The target was a NUDIX hydrolase from Actinomycetes.

Target sequence (possibly a single domain): MMILIAGPYRSGTGDDPELMAANLARLEEAAWPIFQAGHVPMIGEWVALPVLRGAGPERADEIFYPTARRLLQHCDAVLRLPGESTGADQDVKIAQERGIPVYYDLAEIPA

Starting minibinder: SEEEAARALRLTYAFLRIGKRALARRRRGEDPSEEVEKLRRIAKFLMRFYAEVPGFIFTLKYVIRKASN

Folding the sequences together gives this model.
Amino acid sequence: MMILIAGPYRSGTGDDPELMAANLARLEEAAWPIFQAGHVPMIGEWVALPVLRGAGPERADEIFYPTARRLLQHCDAVLRLPGESTGADQDVKIAQERGIPVYYDLAEIPA
Amino acid sequence: SEEEAARALRLTYAFLRIGKRALARRRRGEDPSEEVEKLRRIAKFLMRFYAEVPGFIFTLKYVIRKASN
């Protein structure tokens, strides 16, 4: 399966680069077990951040939300990591509307 | 540039679409060689644009390897 890892990035950080980097690291920590289970992880921030660097910080909403939504169109499931995140909540809603699985724990993901 | 960024997004979505097709063919015992060739060409551009994102580069290579084997 291709699995979108959804969780906090900017939420609750006040745009502090170190806090956002810690949130990204948590998303990336989840990617390794997904690879080990024979699946393909996807993180919207991997795709969006280099694009944002080229476009400028004022375009963040134009880039993050549509990028995550379009990536999700190619995913078979969502892994929702803990923490408050509007973007992750939207990803879960879209997954539920599509009838694809939403996992809340790595142990729930079939091998 | 904005033009390169737009191309990178389009090619990322194309990579995912073609990658899913290639993996599905491999699961069915079909030959994904045409898809794998396209994935390799797309990945050459994406690896240059996403050079500072090692997790994504690893993911691109993983998909190609998984489709090839």

All structures and outcomes described here were computational predictions, not laboratory measurements.

## Mutant 1: positions 13 and 16

The starting design, serving as the first template, received two swaps in helix 1: Y to F at position 13 and L to V at position 16. Y13 had rested against target R70 and L71, and L16 against target M2, M42 and H74. The mutant ranked about level with the template and was not kept. Both new side chains preserved those contacts, and F13 added target T67, suggesting that neither the hydroxyl nor the longer leucine was essential.

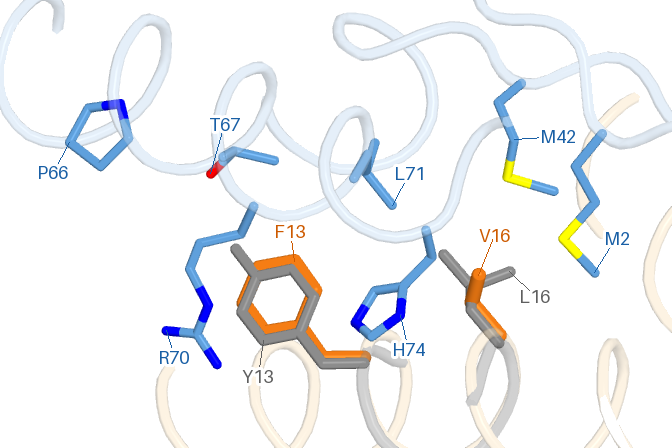
Y to F at position 13 and L to V at position 16 beside target M2, M42, T67, R70, L71 and H74, with old side chains gray, new ones orange and target residues blue. Only one of the repeated predictions is pictured each time, with dashes for its possible hydrogen bonds; the discussion ignores those that don't recur across predictions.

## Mutant 2: position 16

L to V at position 16 was next made alone, shortening the side chain that met target M2, M42 and H74. The ranking was essentially unchanged, and the template stood. V16 no longer reached M2 and binder F56 lost target M42, but binder R17 gained H74, which may have compensated.

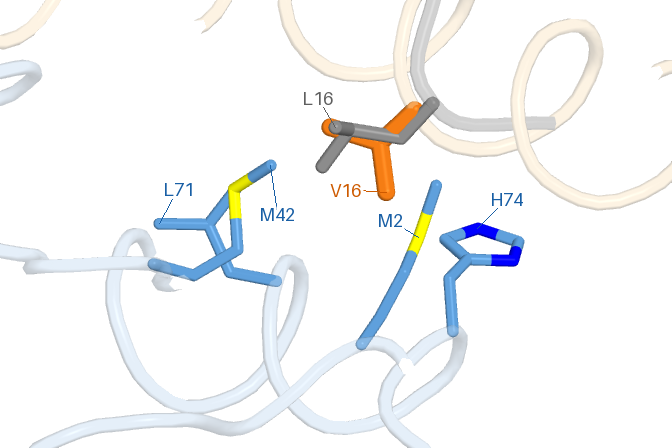
L to V at position 16, with target M2, M42, L71 and H74.

## Mutant 3: positions 9 and 66

L to N at position 9 was paired with K to R at position 66. L9, in helix 1, had leaned on target V51, while K66, in helix 3, hydrogen-bonded to the backbone of target G38. This mutant ranked worse. R66 kept the hydrogen bond, but N9 only grazed its target neighbours, and binder F49 lost V51. A polar amide on a hydrophobic patch was the likelier cause, although the swaps were not separated.

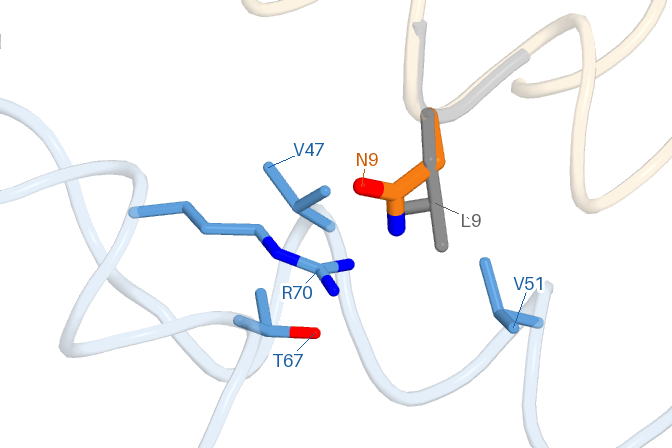
L to N at position 9, with target V47, V51, T67 and R70.

## Mutant 4: position 5

Near the start of helix 1, A to L at position 5 enlarged a residue that had touched target V51. The result ranked better and became the template. L5 reached target G54, where the absence of a side chain plausibly left room for leucine. Binder Y13 also gained target H74 and binder T59 gained target W46, although binder T12 lost its contact with target V47 and binder Y50 its hydrogen bond to that residue.

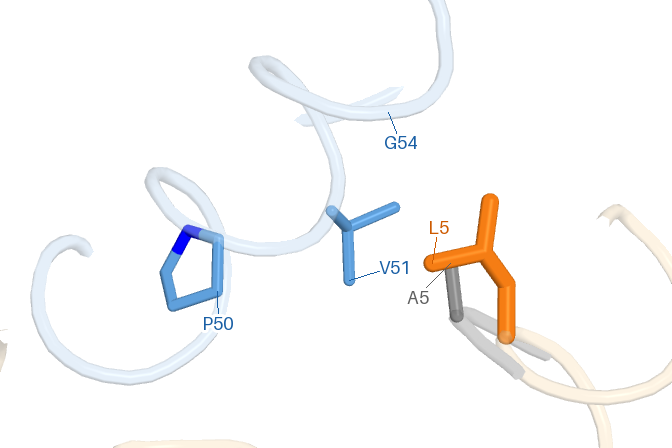
A to L at position 5, with target P50, V51 and G54.

## Mutant 5: position 9

L to F at position 9 put an aromatic ring where leucine had met target V51. It ranked worse than the template. F9 spread across target V47, V51 and T67, but binder L5 shifted from target G54 to V51. The ring may have displaced helix 1, so that wider contact did not mean a better fit.

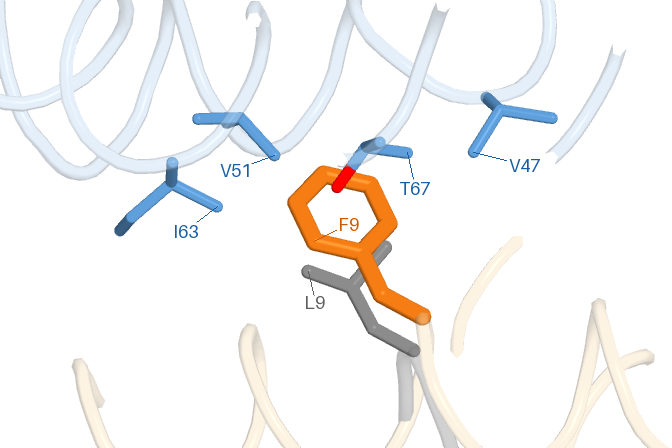
L to F at position 9, with target V47, V51, I63 and T67.

## Mutant 6: position 20

K to E at position 20 reversed a charge in helix 1. K20 had lain against target M2 and H74, hydrogen-bonded to the H74 backbone and formed a salt bridge with target D76. The mutant ranked far worse, and no reliable binding mode was predicted. Glutamate could not donate that hydrogen bond and would probably have repelled D76.

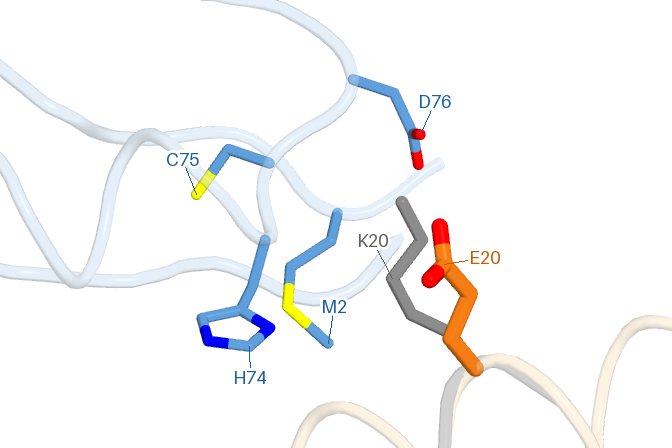
K to E at position 20, overlaid on the template's pose, with target M2, H74, C75 and D76.

## Mutant 7: position 50

In helix 2, Y to V at position 50 replaced a ring that had covered target V47 and P50. A far worse ranking followed, with the binder's placement left uncertain. Valine, although hydrophobic, was probably too short to span this surface, and it also favors helices less.

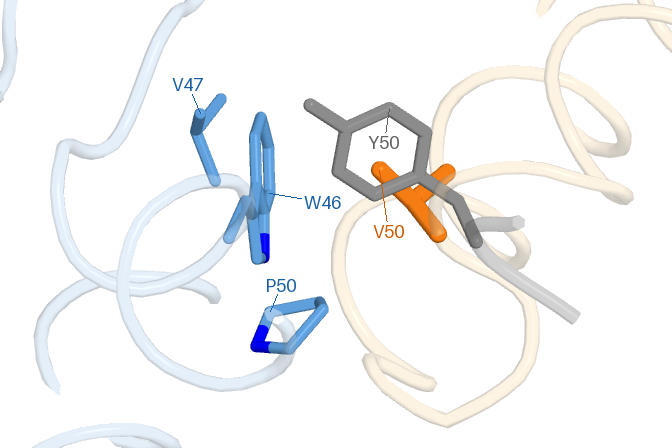
Y to V at position 50, with target W46, V47 and P50.

## Mutant 8: positions 56 and 66

Helix 3 received F to Y at position 56 and K to S at position 66. F56 had sat against target M42, W46 and V47, whereas K66 only brushed target G38 in this template. Together the swaps ranked worse. Y56 retained its partners, S66 made no lasting contact, and binder V53 and T59 lost target P50 and W46, respectively. Either a hydroxyl in hydrophobic surroundings or the missing lysine could have been responsible.

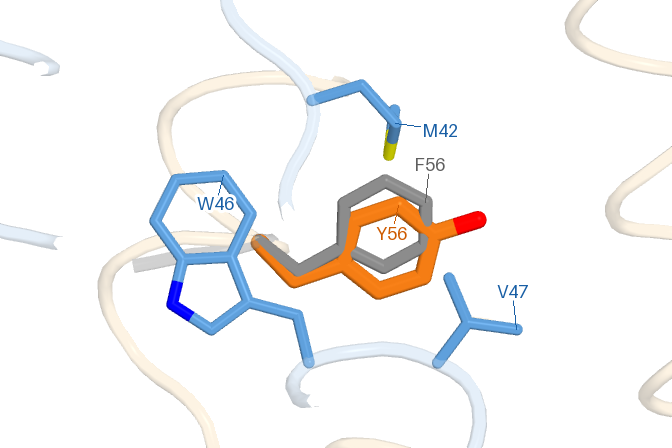
F to Y at position 56, with target M42, W46 and V47.

## Mutant 9: positions 51 and 53

The loop after helix 2 was altered by A to P at position 51 and V to S at position 53. A51 had no persistent target partner, while V53 nestled against target W46 and P50. The pair ranked far worse. S53 traded that packing for a hydrogen bond to the W46 backbone, P51 stayed off the target, and binder F49 lost P50. Reduced hydrophobic cover, a loop constrained by proline, or both could explain the decline.

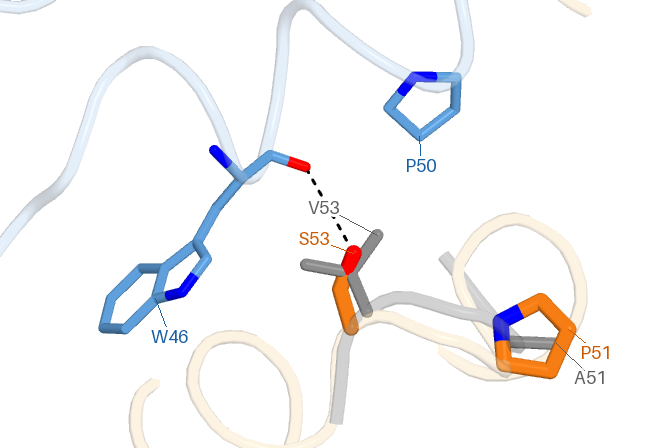
V to S at position 53 and A to P at position 51, with target W46 and P50.

## Mutant 10: position 56

F to L at position 56 removed the ring that had met target M42, W46 and V47. The ranking hardly moved, and the template was retained. L56 held M42 and W46 but lost V47, which binder T12 picked up. A sizeable aliphatic side chain apparently sufficed here.

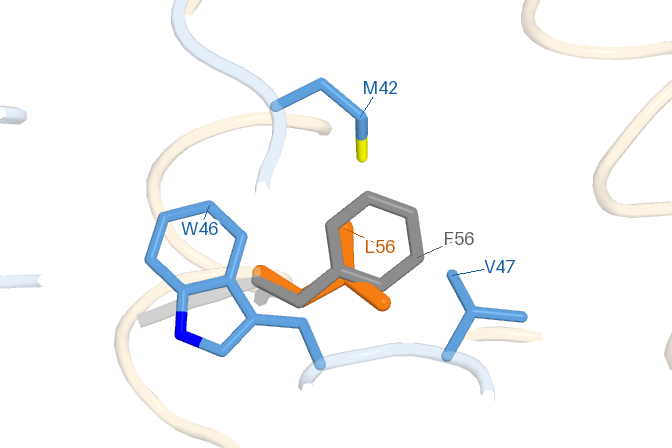
F to L at position 56, with target M42, W46 and V47.

## Mutant 11: positions 5, 16 and 50

This mutant combined L to N at position 5, L to N at position 16 and Y to L at position 50. On the target, L5 had touched G54, L16 had touched M2, M42 and H74, and Y50 had touched V47 and P50. It ranked far worse and yielded no dependable complex. The amides and the lost ring probably all reduced hydrophobic burial, but their shares could not be assigned.

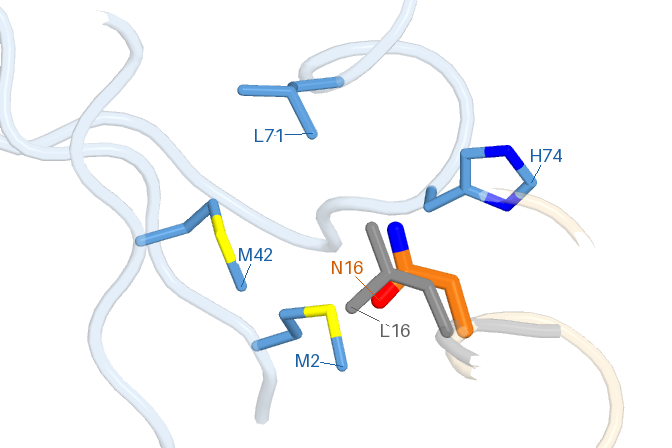
L to N at position 16, overlaid on the template's pose, with target M2, M42, L71 and H74.

## Mutant 12: positions 49 and 56

F to N at position 49 and F to A at position 56 removed rings lying, respectively, on target P50 and on target M42, W46 and V47. The outcome was a far worse ranking, without a trustworthy docking arrangement. Together, the smaller replacements presumably left too much nonpolar surface uncovered.

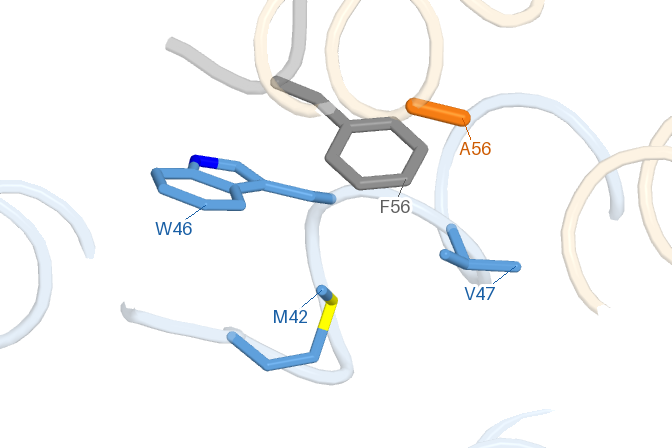
F to A at position 56, overlaid on the template's pose, with target M42, W46 and V47.

## Mutant 13: positions 9 and 13

Helix 1 received L to A at position 9 and Y to I at position 13. L9 had contacted target V51, and Y13 target R70, L71 and H74. Relative to the template, the mutant ranked far worse, and its position on the target was unresolved. Shrinking side chains on successive turns probably hollowed out the helix's binding face.

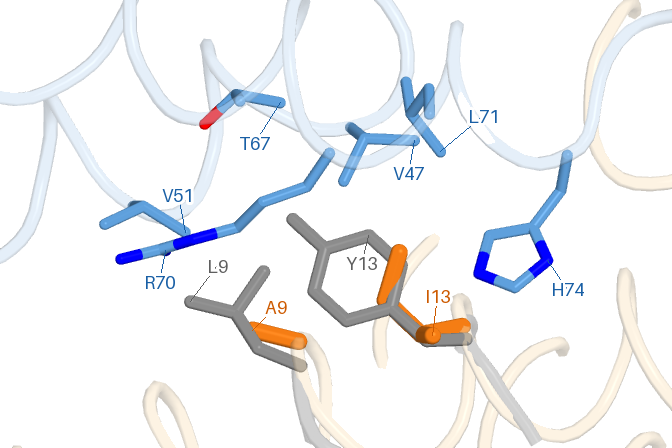
Y to I at position 13 and L to A at position 9, with target V47, V51, T67, R70, L71 and H74.

## Mutant 14: position 20

K to Q at position 20 placed a neutral amide where lysine had engaged target M2, H74 and D76. This ranked far worse, again with no credible bound arrangement. Because glutamine failed without introducing a negative charge, repulsion alone could not explain the earlier glutamate result. The site more likely needed lysine's positive charge, its reach, or both.

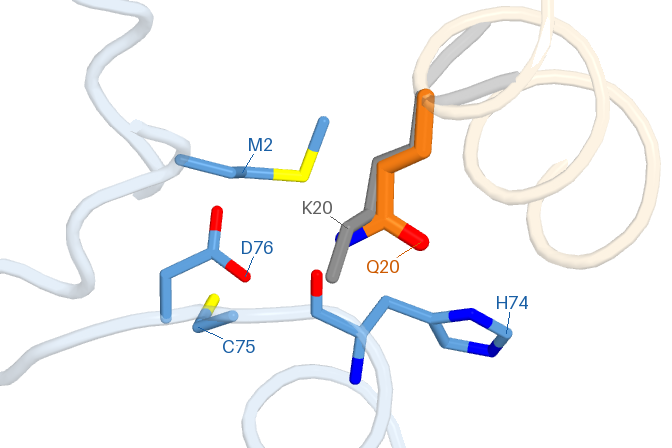
K to Q at position 20, overlaid on the template's pose, with target M2, H74, C75 and D76.

## Mutant 15: positions 13 and 16

Y to F at position 13 and L to V at position 16 returned, now alongside binder L5. Y13 had been touching target R70, L71 and H74, and L16 target M2, M42 and H74. The mutant ranked better and took over as the template. F13 exchanged H74 for target T67, V16 kept leucine's partners, and binder L5, T12 and R17 gained target V51, V47 and H74, respectively. Since the same pair had been neutral with A5, its benefit may have depended on how L5 seated the helix.

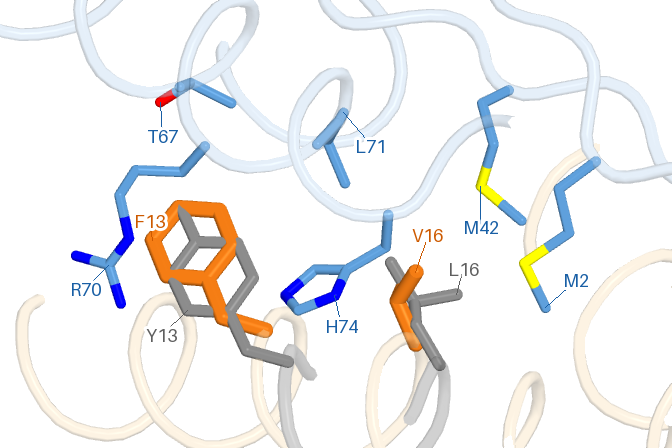
Y to F at position 13 and L to V at position 16, with target M2, M42, T67, R70, L71 and H74.

## Mutant 16: positions 12 and 57

T to V at position 12 accompanied I to V at position 57. T12, in helix 1, had touched target V47, while I57, in helix 3, had no regular target contact. The combination ranked worse. V12 still met V47 and V57 remained outside the interface, though binder F49 lost target P50. These contacts offered no clear explanation.

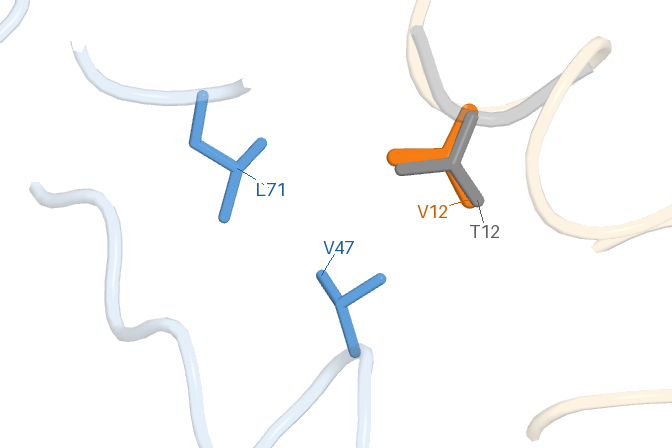
T to V at position 12, with target V47 and L71.

## Mutant 17: position 10

R to E at position 10 reversed the charge of a helix 1 residue that had no stable contact with the target. It ranked neither better nor worse and was set aside. E10 was equally uninvolved, which probably explained the tolerance.

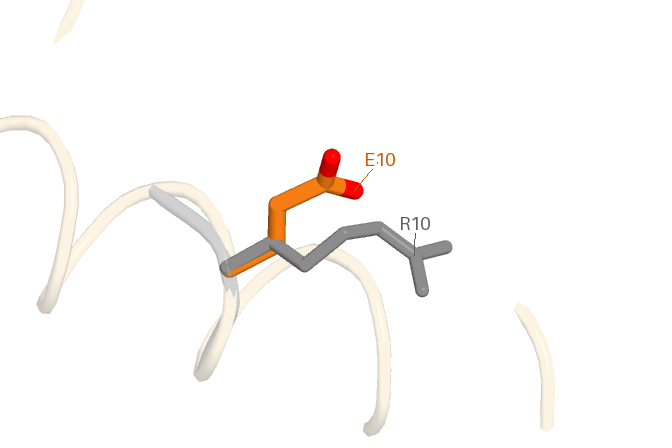
R to E at position 10, with no target residue near enough to be drawn.

## Mutant 18: positions 13, 20 and 59

The swaps were F to A at position 13, K to H at position 20 and T to F at position 59. On the target, F13 had met T67, R70 and L71, K20 had engaged M2, H74 and D76, and T59, in helix 3, had touched F35. The mutant ranked far worse and could not be placed reliably. Earlier swaps at position 20 suggested that losing lysine could have sufficed, leaving the other effects unknown.

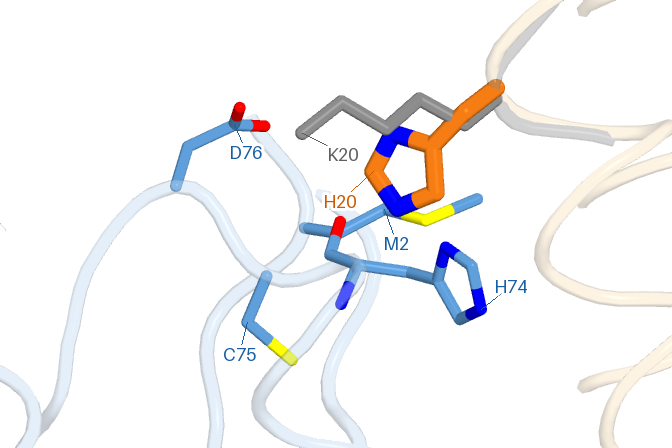
K to H at position 20, overlaid on the template's pose, with target M2, H74, C75 and D76.

## Mutant 19: positions 10, 44 and 56

R to E at position 10 was combined with K to E at position 44 and F to W at position 56. Neither R10 nor K44, in helix 2, had engaged the target consistently, while F56 now touched only target W46 and V47. This mutant ranked better and replaced the template. The glutamates stayed clear of the interface, whereas W56 restored contact with target M42. The larger ring was a plausible cause, particularly as E10 alone had been neutral, but a contribution from the charge changes could not be excluded.

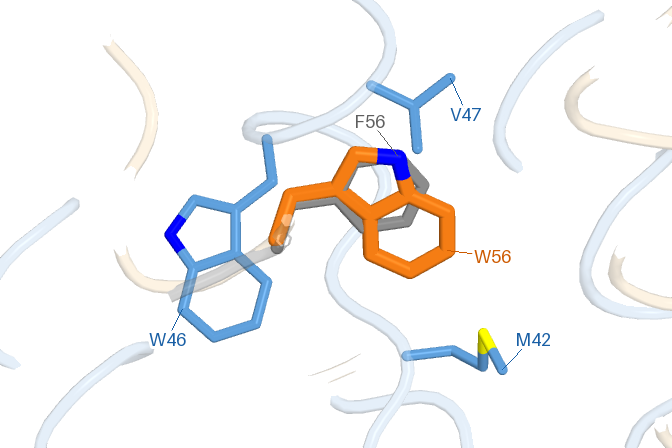
F to W at position 56, with target M42, W46 and V47.

## The resulting design and the target's preferences

Mutant 19 was the best design overall, ranking far better than the start with a confidently predicted interface. It carried the new residues L5, E10, F13, V16, E44 and W56.

Final sequence: SEEELARALELTFAFVRIGKRALARRRRGEDPSEEVEKLRRIAEFLMRFYAEVPGWIFTLKYVIRKASN

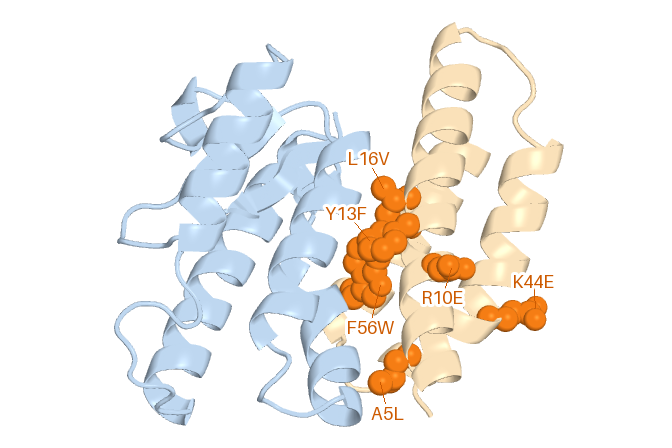
The final complex, with the target pale blue, the binder pale orange and side chains that differ from the start shown as orange spheres.

The predictions favored broad hydrophobic coverage with a lysine anchor at its edge. Binder K20, pairing with target D76 and the H74 backbone, tolerated no tested replacement. Along helix 1, the preferred side chains were leucine at position 5 over target V51, G54 and A55, leucine at position 9 on V51, an aromatic ring at position 13 against T67, R70 and L71, and valine or leucine at position 16 against M2, M42 and H74.

Around target M42, W46, V47 and P50, the predictions favored binder F49, Y50 and V53 with a large hydrophobic residue at position 56, tryptophan in the best design, although only positions 50 and 56 were varied alone. Binder F58, T59, Y62 and V63 covered the patch formed by target W32, F35 and V40, and binder E2 paired with target R59, but their individual importance was not established.

The changes to avoid, by these predictions, were replacing K20, shrinking Y50, putting phenylalanine at position 9, and introducing small or polar residues at several hydrophobic contacts at once.